# Designing a minibinder against a META domain-containing protein

The binder covered a patch of strands and neighbouring loops, along with a small part of a helix, on a META domain-containing protein from Actinomycetota. All structures and binding outcomes here were computed predictions, not measurements.

Target sequence, possibly a single domain of the protein: MTDDLQGSWTITELLPDRTHPQTAEITFDEGRLHFYAGCNRAMGSYTFDGATLVAGPVAMTLMYCPDMSAEEHLVRALAEPLDITIDDGSLTATGPAGGFTARRAPTPA

Starting minibinder, 86 residues: KKKKRKKYKYTVAVIYRDKEEPDYDEEYIVVAAVNSKKDLKRAIKVFKKLKKGEISKRELAKELSPNPNIVVARGKDPKYYGELLN

Predicted structure:
């Protein structure tokens, strides 16, 4: 089944605070997600029913960086169910532990 | 998609319960991949502190920084950490 969530996304805002991460991306690929927000790479499973995303536990590299707030936010947000709305290449994820907005990313050459 | 050649001579792993995570029954695995016995001994020492609860995983990361070849995974599914250790 074609999955509107499938593919790569550049994260534009962290919700609800509307902070703009310098570098944040998340990719969904047939039940597996991976993300990078400037320091560590993360990978985990997910299910998506067309409205609600539920992520499994996330594996991460364990580097230390001076600013790790964006990746910590994404870990917290993904630990709770996220309501997903996708409209014309724009994604909004909202949940009880926070969320994010994103724009569909082009596939790298 | 393509398989990269192995870059590391040694790996060390520890399974622990993470006190900083809310009420999870699942164990975590921390894996370090290194190329020297000196780095291996250092990783083992710090991993033992983590297992004993003497440091957090963030403190472990700081103590072993800037080593990008360390992965933590929740649960018992090793396939995810293998993909991250490239």
């Amino acid at each position: 089944m074609t999955d509107d969530l499938q593919g790569s996304w550049t994260i534009t805002e962290l919700l609800p605070d509307r902070t703009h991460p310098q570098t944040a991306e998340i990719t969904f690929d047939e039940g597996r997600l991976h993300f990078y927000a400037g320091c560590n790479r993360a990978m985990g499973s997910y299910t998506f029913d067309g409205a609600t995303l539920v992520a499994g536990p996330v594996a991460m590299t364990l580097m230390y960086c001076p600013d790790m707030s964006a990746e910590e936010h994404l870990v917290r947000a993904l630990a709770e169910p996220l309501d997903i709305t996708i409209d014309d290449g724009s994604l909004t994820a909202t949940g009880p532990a926070g969320g994010f907005t994103a724009r569909r990313a082009p596939t790298p050459a | 998609k393509k398989k990269k050649r192995k870059k590391y001579k040694y790996t060390v792993a520890v399974i622990y319960r993470d006190k900083e995570e809310p009420d999870y029954d699942e164990e975590y695995i921390v894996v370090a991949a290194v190329n020297s016995k000196k780095d291996l001994k250092r990783a083992i020492k710090v991993f033992k502190k983590l297992k004993k609860g003497e440091i957090s995983k963030r403190e472990l990361a700081k103590e072993l920084s800037p080593n990008p070849n360390i992965v933590v995974a929740r649960g018992k599914d090793p396939k995810y950490y293998g993909e991250l250790l490239n």

Three parts of the binder formed most of the starting interface. Helix 2 lay against target L62 and Y64, and its R58 made a salt bridge with target E72. Strand 3 made backbone hydrogen bonds with target M60 and L62. Helix 3 covered the strand surface around target M43.

Each candidate was made from, and compared with, the best design up to that point, called the reference. All changes were in the binder.

## 1. A61D and K79A

The predicted outcome of A61D with K79A was a loss of target engagement. A61 in helix 2 had rested on target L62, while K79 in helix 3 had no consistent partner. The candidate could not be placed reliably on the target. A charged aspartate beside a leucine was a plausible cause, but the two changes were not separated.

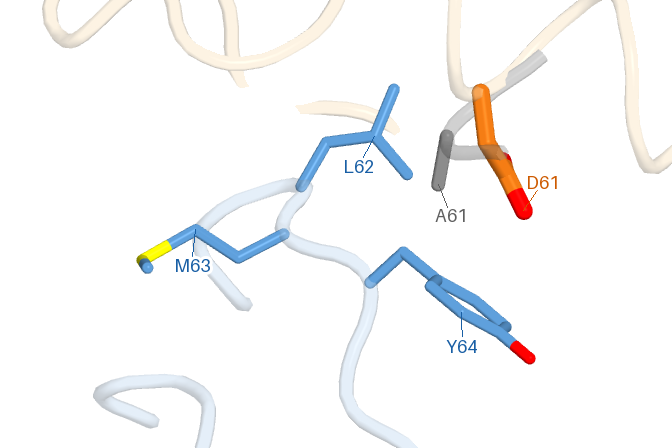
A61D near target L62, M63 and Y64, with the old side chain gray, the new one orange and target residues blue. Each close-up shows one of several predicted models, with close polar atoms joined by dashes; the discussion ignores those that don't recur across predictions.

## 2. K62W

Variant K62W was modelled as a compromised binder. K62 in helix 2 had lain against target Y64, and with tryptophan there was no dependable binding arrangement. The flexible lysine may have fitted beside the tyrosine in a way that a bulky, rigid ring could not.

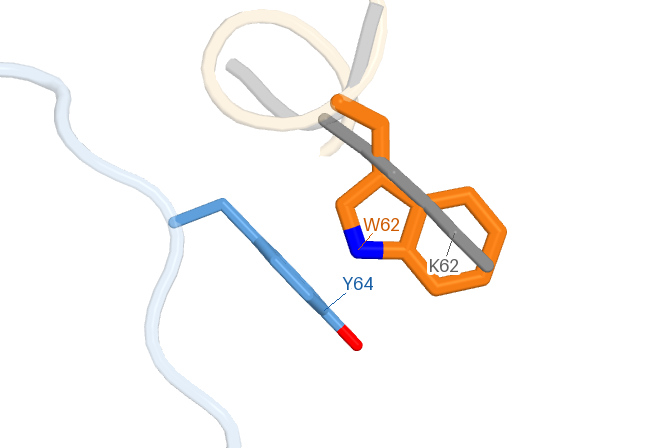
K62W beside target Y64, with the variant laid onto the earlier design's pose.

## 3. Y80F

Given Y80F, predicted binding stayed about level. Like tyrosine, phenylalanine at this helix 3 position covered target R32, M43 and G44, and binder V72 gained contact with target L62. This suggested that the ring mattered more than its hydroxyl. The starting design remained the reference.

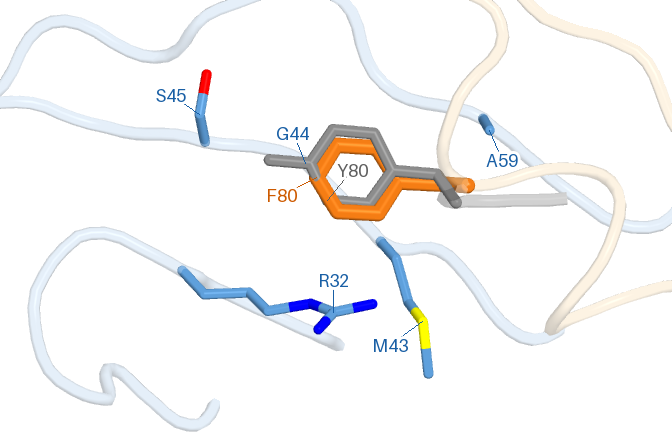
Y80F among target R32, M43, G44, S45 and A59.

## 4. V71L

For V71L, the computed outcome was a loss of engagement. V71 in strand 3 had sat against target M60 and T61, but the candidate's placement was uncertain. Leucine is longer than valine and less inclined to form strands, and either property could have disturbed the backbone pairing on each side.

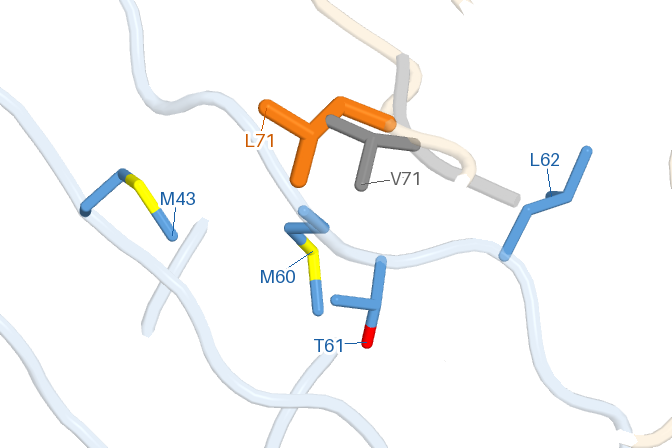
V71L near target M43, M60, T61 and L62.

## 5. R74Y

Variant R74Y behaved in the prediction as an improved binder. R74 in strand 3 had touched target P57, whereas Y74 lay against target M60 and L62 and made a backbone hydrogen bond with M60.

The binder shifted. Its V72 switched backbone partners from target M60 to L62, taking over the bond and packing that binder I70 had supplied, and binder A61 reached target M63. The pairing had thus slid by two residues, perhaps because tyrosine suited these nonpolar side chains better than arginine. This candidate became the reference.

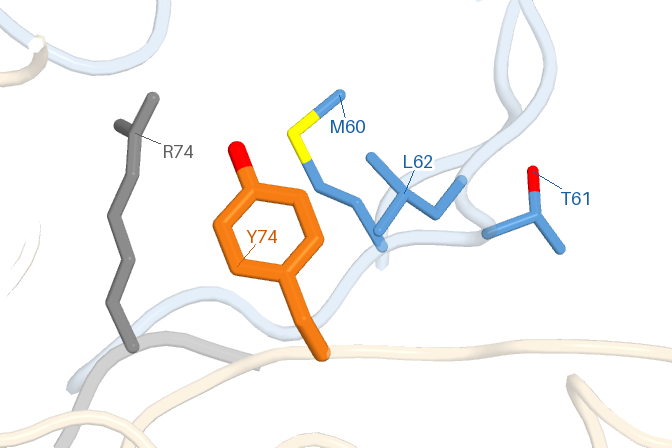
R74Y with target M60, T61 and L62, the old binder laid onto the new pose.

## 6. G75A

With G75A, predicted binding dropped sharply. G75 in strand 3 had only grazed target V58 and A59, yet adding a methyl group left no reliable complex. The position may have needed glycine's small size or its freedom to adopt unusual backbone angles.

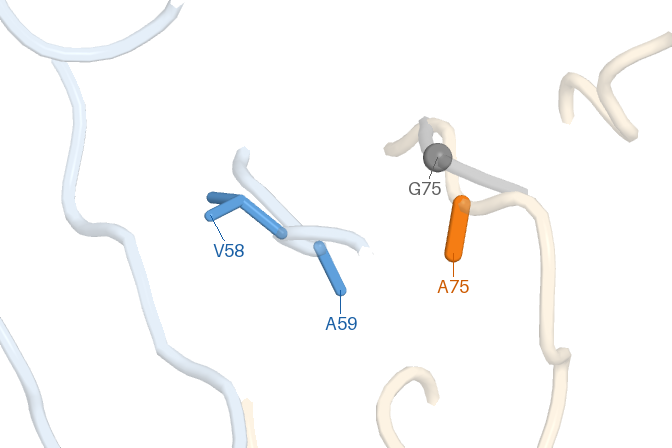
G75A beside target V58 and A59.

## 7. L84D

The predicted result of L84D was a large loss of engagement. L84 in helix 3 had nestled among target R41, M43, A59, M60 and T61, and the aspartate variant found no well-defined position. Shortening the side chain and putting a charge between two methionines probably removed a hydrophobic anchor.

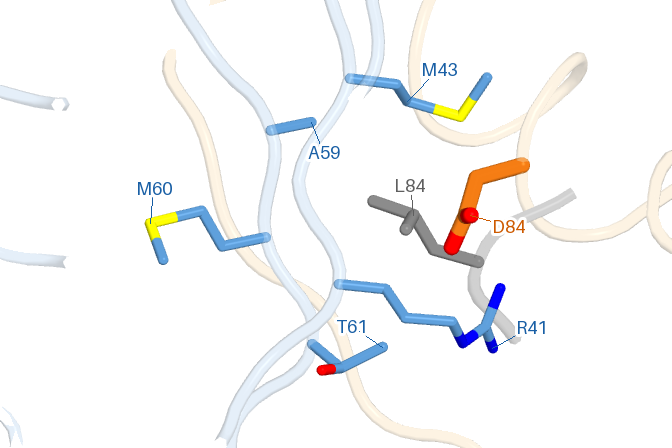
L84D among target R41, M43, A59, M60 and T61.

## 8. Y80T

Variant Y80T was predicted to be a severely compromised binder. Y80 had spanned target R32, M43, G44 and A59 and hydrogen-bonded to the backbone of S45. No trustworthy arrangement emerged with threonine. Since phenylalanine had been tolerated earlier, losing the broad ring was the likely cause.

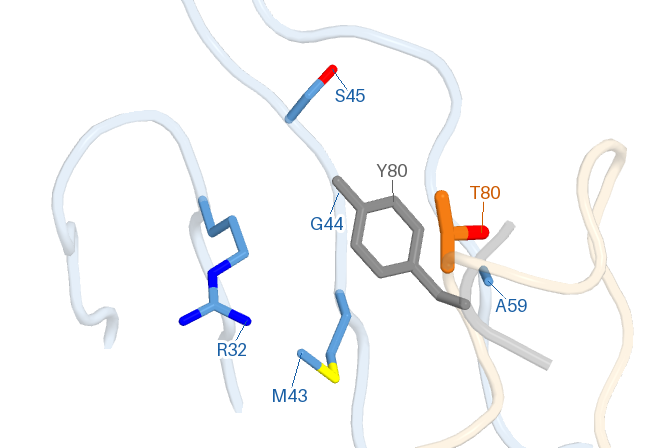
Y80T facing target R32, M43, G44, S45 and A59.

## 9. A61M and E83W

Given A61M and E83W, computed binding fell steeply. A61 had fitted against target L62, M63 and Y64, while E83 in helix 3 had touched target M43 and formed a salt bridge with R32. The candidate could not be positioned with confidence. Crowding at either site, or the missing charge pair, could have been responsible.

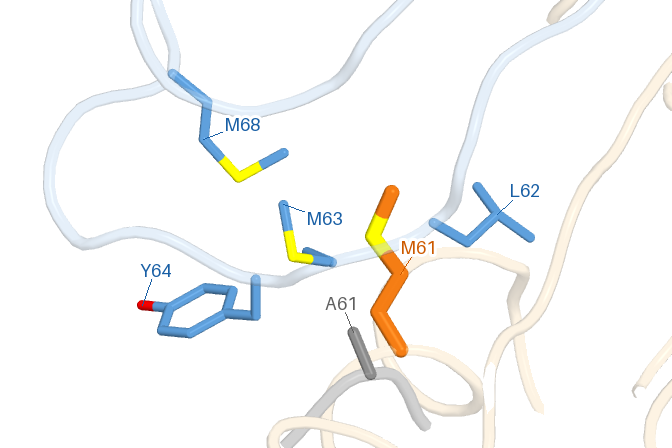
A61M near target L62, M63, Y64 and M68.

## 10. A73S

The modelled outcome of A73S was a large loss of engagement. A73 had made only light contact with target M60, T61 and L62, but it sat between the two strand 3 residues bonded to the target backbone. Serine gave no dependable complex, possibly because its hydroxyl lacked a partner in that sheltered spot.

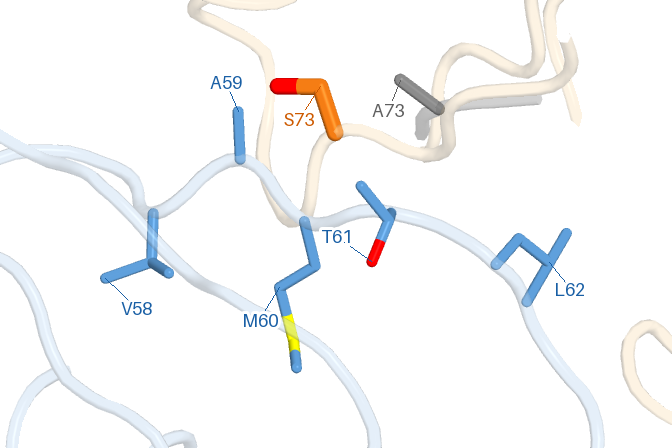
A73S along target V58 to L62, with the variant laid onto the earlier design's pose.

## 11. D23N

Variant D23N was predicted to bind about as well as the reference. Neither residue at this loop position made lasting contact with the target, consistent with the charge mattering little there. The change was not kept.

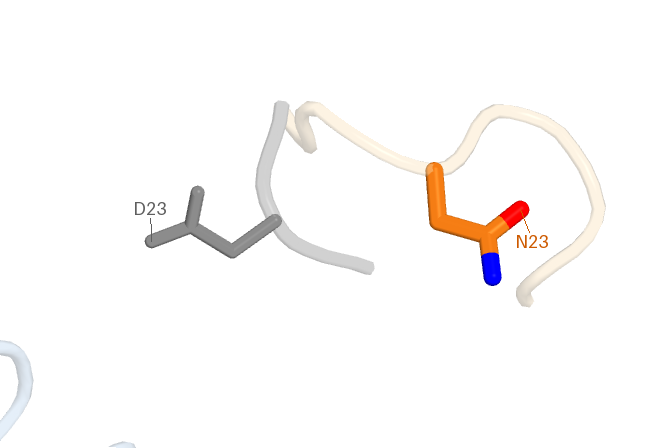
D23N, with the old binder laid onto the new pose and no target residue close enough to draw.

## 12. E83P

With E83P, expected binding held roughly steady. Proline gave up the salt bridge with target R32, kept contact with M43 and made a backbone hydrogen bond to R41. Binder L84 gained target A42, while binder Y80 lost target R32. The salt bridge appeared dispensable, or was offset by the new contacts. The reference was unchanged.

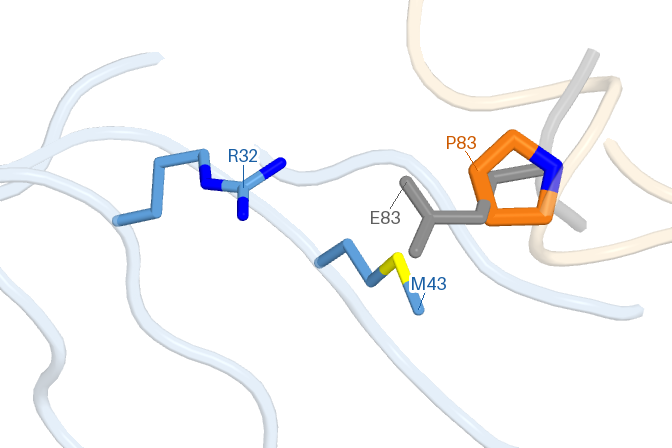
E83P beside target R32 and M43.

## 13. Y24K and A61Y

Together, Y24K and A61Y brought a predicted loss of engagement. Y24 lay in a loop without a regular target partner, whereas A61 had been tucked against target L62, M63 and Y64. The candidate's position was unresolved. Tyrosine may have been too large at position 61, although an effect of Y24K could not be excluded.

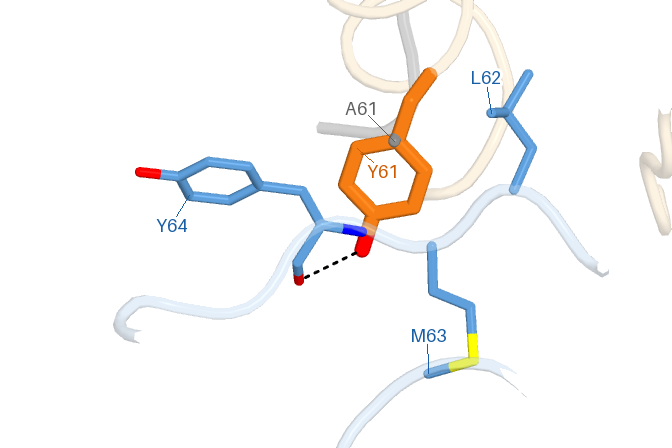
A61Y next to target L62, M63 and Y64.

## 14. Y16F and Y81L

The variant carrying Y16F and Y81L was modelled as a greatly improved binder. Position 16 in strand 1 had no persistent target contact before or after. In helix 3, Y81 had leaned on target A59, which L81 only brushed, and binder Y80 lost its hydrogen bond to the backbone of target S45.

These contacts did not explain the gain. Better packing within the binder was possible, but neither change could be credited alone. Both were carried into the new reference.

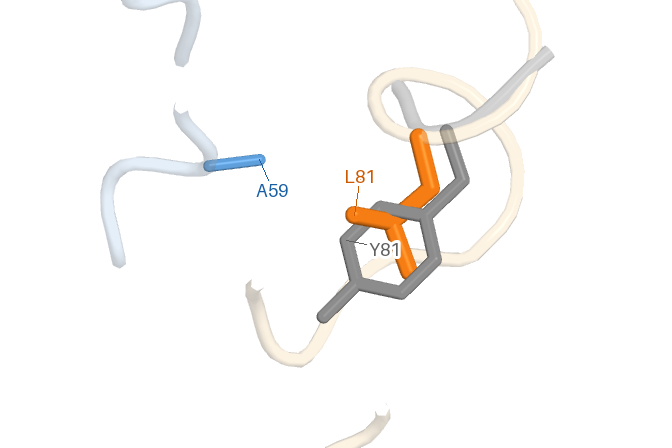
Y81L beside target A59.

## 15. S65V and A73N

Given S65V and A73N, predicted binding dropped far below the reference. Loop residue S65 had hydrogen-bonded to the backbone of target Y64, while valine, lacking a hydroxyl, rested on target M63. N73 pressed against target T61, which alanine had only skimmed.

Binder Y74 gained contact with target M60, but binder A61 and L84 lost target Y64 and T61, respectively. The missing hydrogen bond and a larger polar residue in strand 3 may both have contributed.

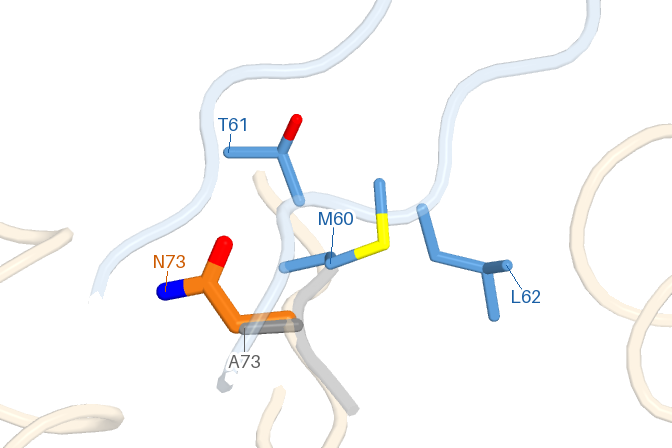
A73N near target M60, T61 and L62.

## 16. L81M

The computed effect of L81M on engagement was a loss. Both side chains made only marginal contact with target A59, so the interface offered no clear explanation. Branched leucine may have supported helix 3 better than the more flexible methionine.

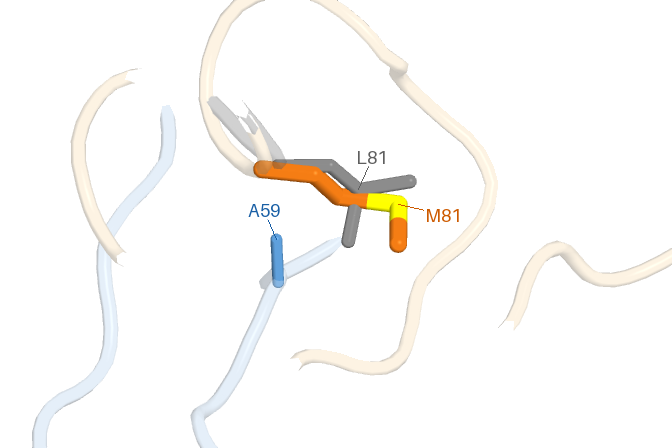
L81M beside target A59.

## 17. K79E

Variant K79E came out as an improved binder in the prediction. Neither residue at this helix 3 position held a target contact, so direct interactions did not account for the gain. Reversing a charge might have eased repulsion within the lysine-rich binder. The change joined the reference.

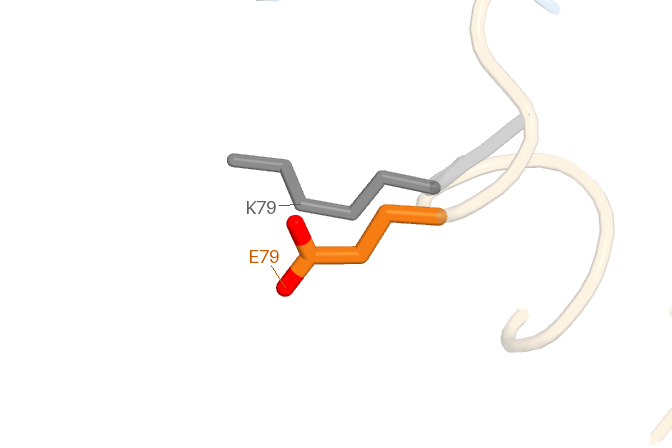
K79E, with no target residue near enough to be drawn.

## 18. Y80E

With Y80E, modelled binding dropped. Y80 had covered target R32, M43, G44 and S45, with hydrogen bonds to S45 and the backbone of G44. Glutamate retained only the M43 contact, and binder L81 lost touch with target A59. As with threonine, removing the aromatic surface was the probable cause.

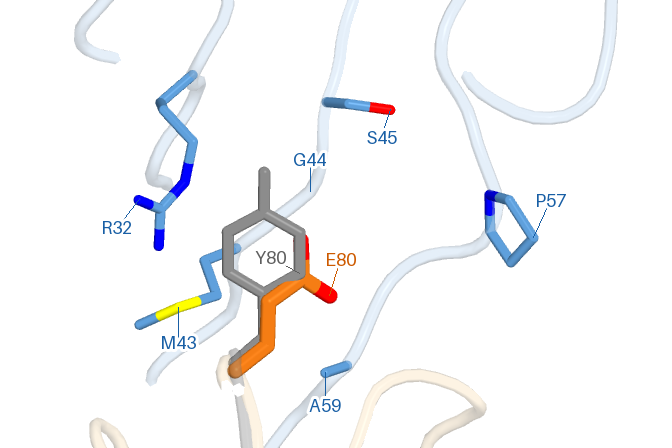
Y80E among target R32, M43, G44, S45, P57 and A59.

## The resulting design

The best design was candidate 17, which carried Y16F, R74Y, K79E and Y81L. It was predicted to bind far better than the starting design, and its interface was modelled with confidence.

Final sequence: KKKKRKKYKYTVAVIFRDKEEPDYDEEYIVVAAVNSKKDLKRAIKVFKKLKKGEISKRELAKELSPNPNIVVAYGKDPEYLGELLN

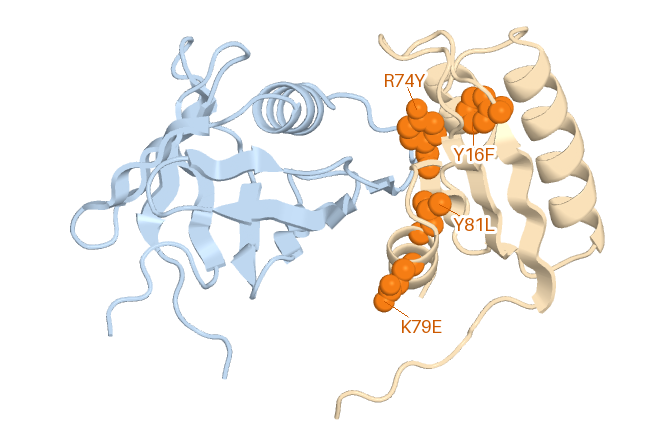
The whole final complex, with the target pale blue, the binder pale orange and side chains that differ from the start as orange spheres.

## What the predictions favored

The predictions favored a binder strand paired with the target's backbone, with binder V72 bonded to target L62 and binder Y74 to target M60. Both side chains also lay against target L62. Nearby binder positions preferred valine at 71, alanine at 73 and glycine at 75, and candidates with larger or more polar residues there fared worse.

Over target M43, the favored binder residues were an aromatic ring at 80 and a hydrophobic leucine at 84. Threonine or glutamate at 80 and aspartate at 84 were changes to avoid, whereas the salt bridge from binder E83 could be traded for other contacts.

Along target L62 to Y64, the best design kept a small A61 and a hydrogen-bonding S65, with K57, R58 and K62 adding packing and R58 pairing with target E72. Tryptophan at binder position 62 was disfavored. Bulk or charge at 61 and valine at 65 also looked unfavorable, though these were tried only alongside other changes.

Finally, the predictions favored binder E79 and the combination of F16 and L81, all of which had little or no contact with the target.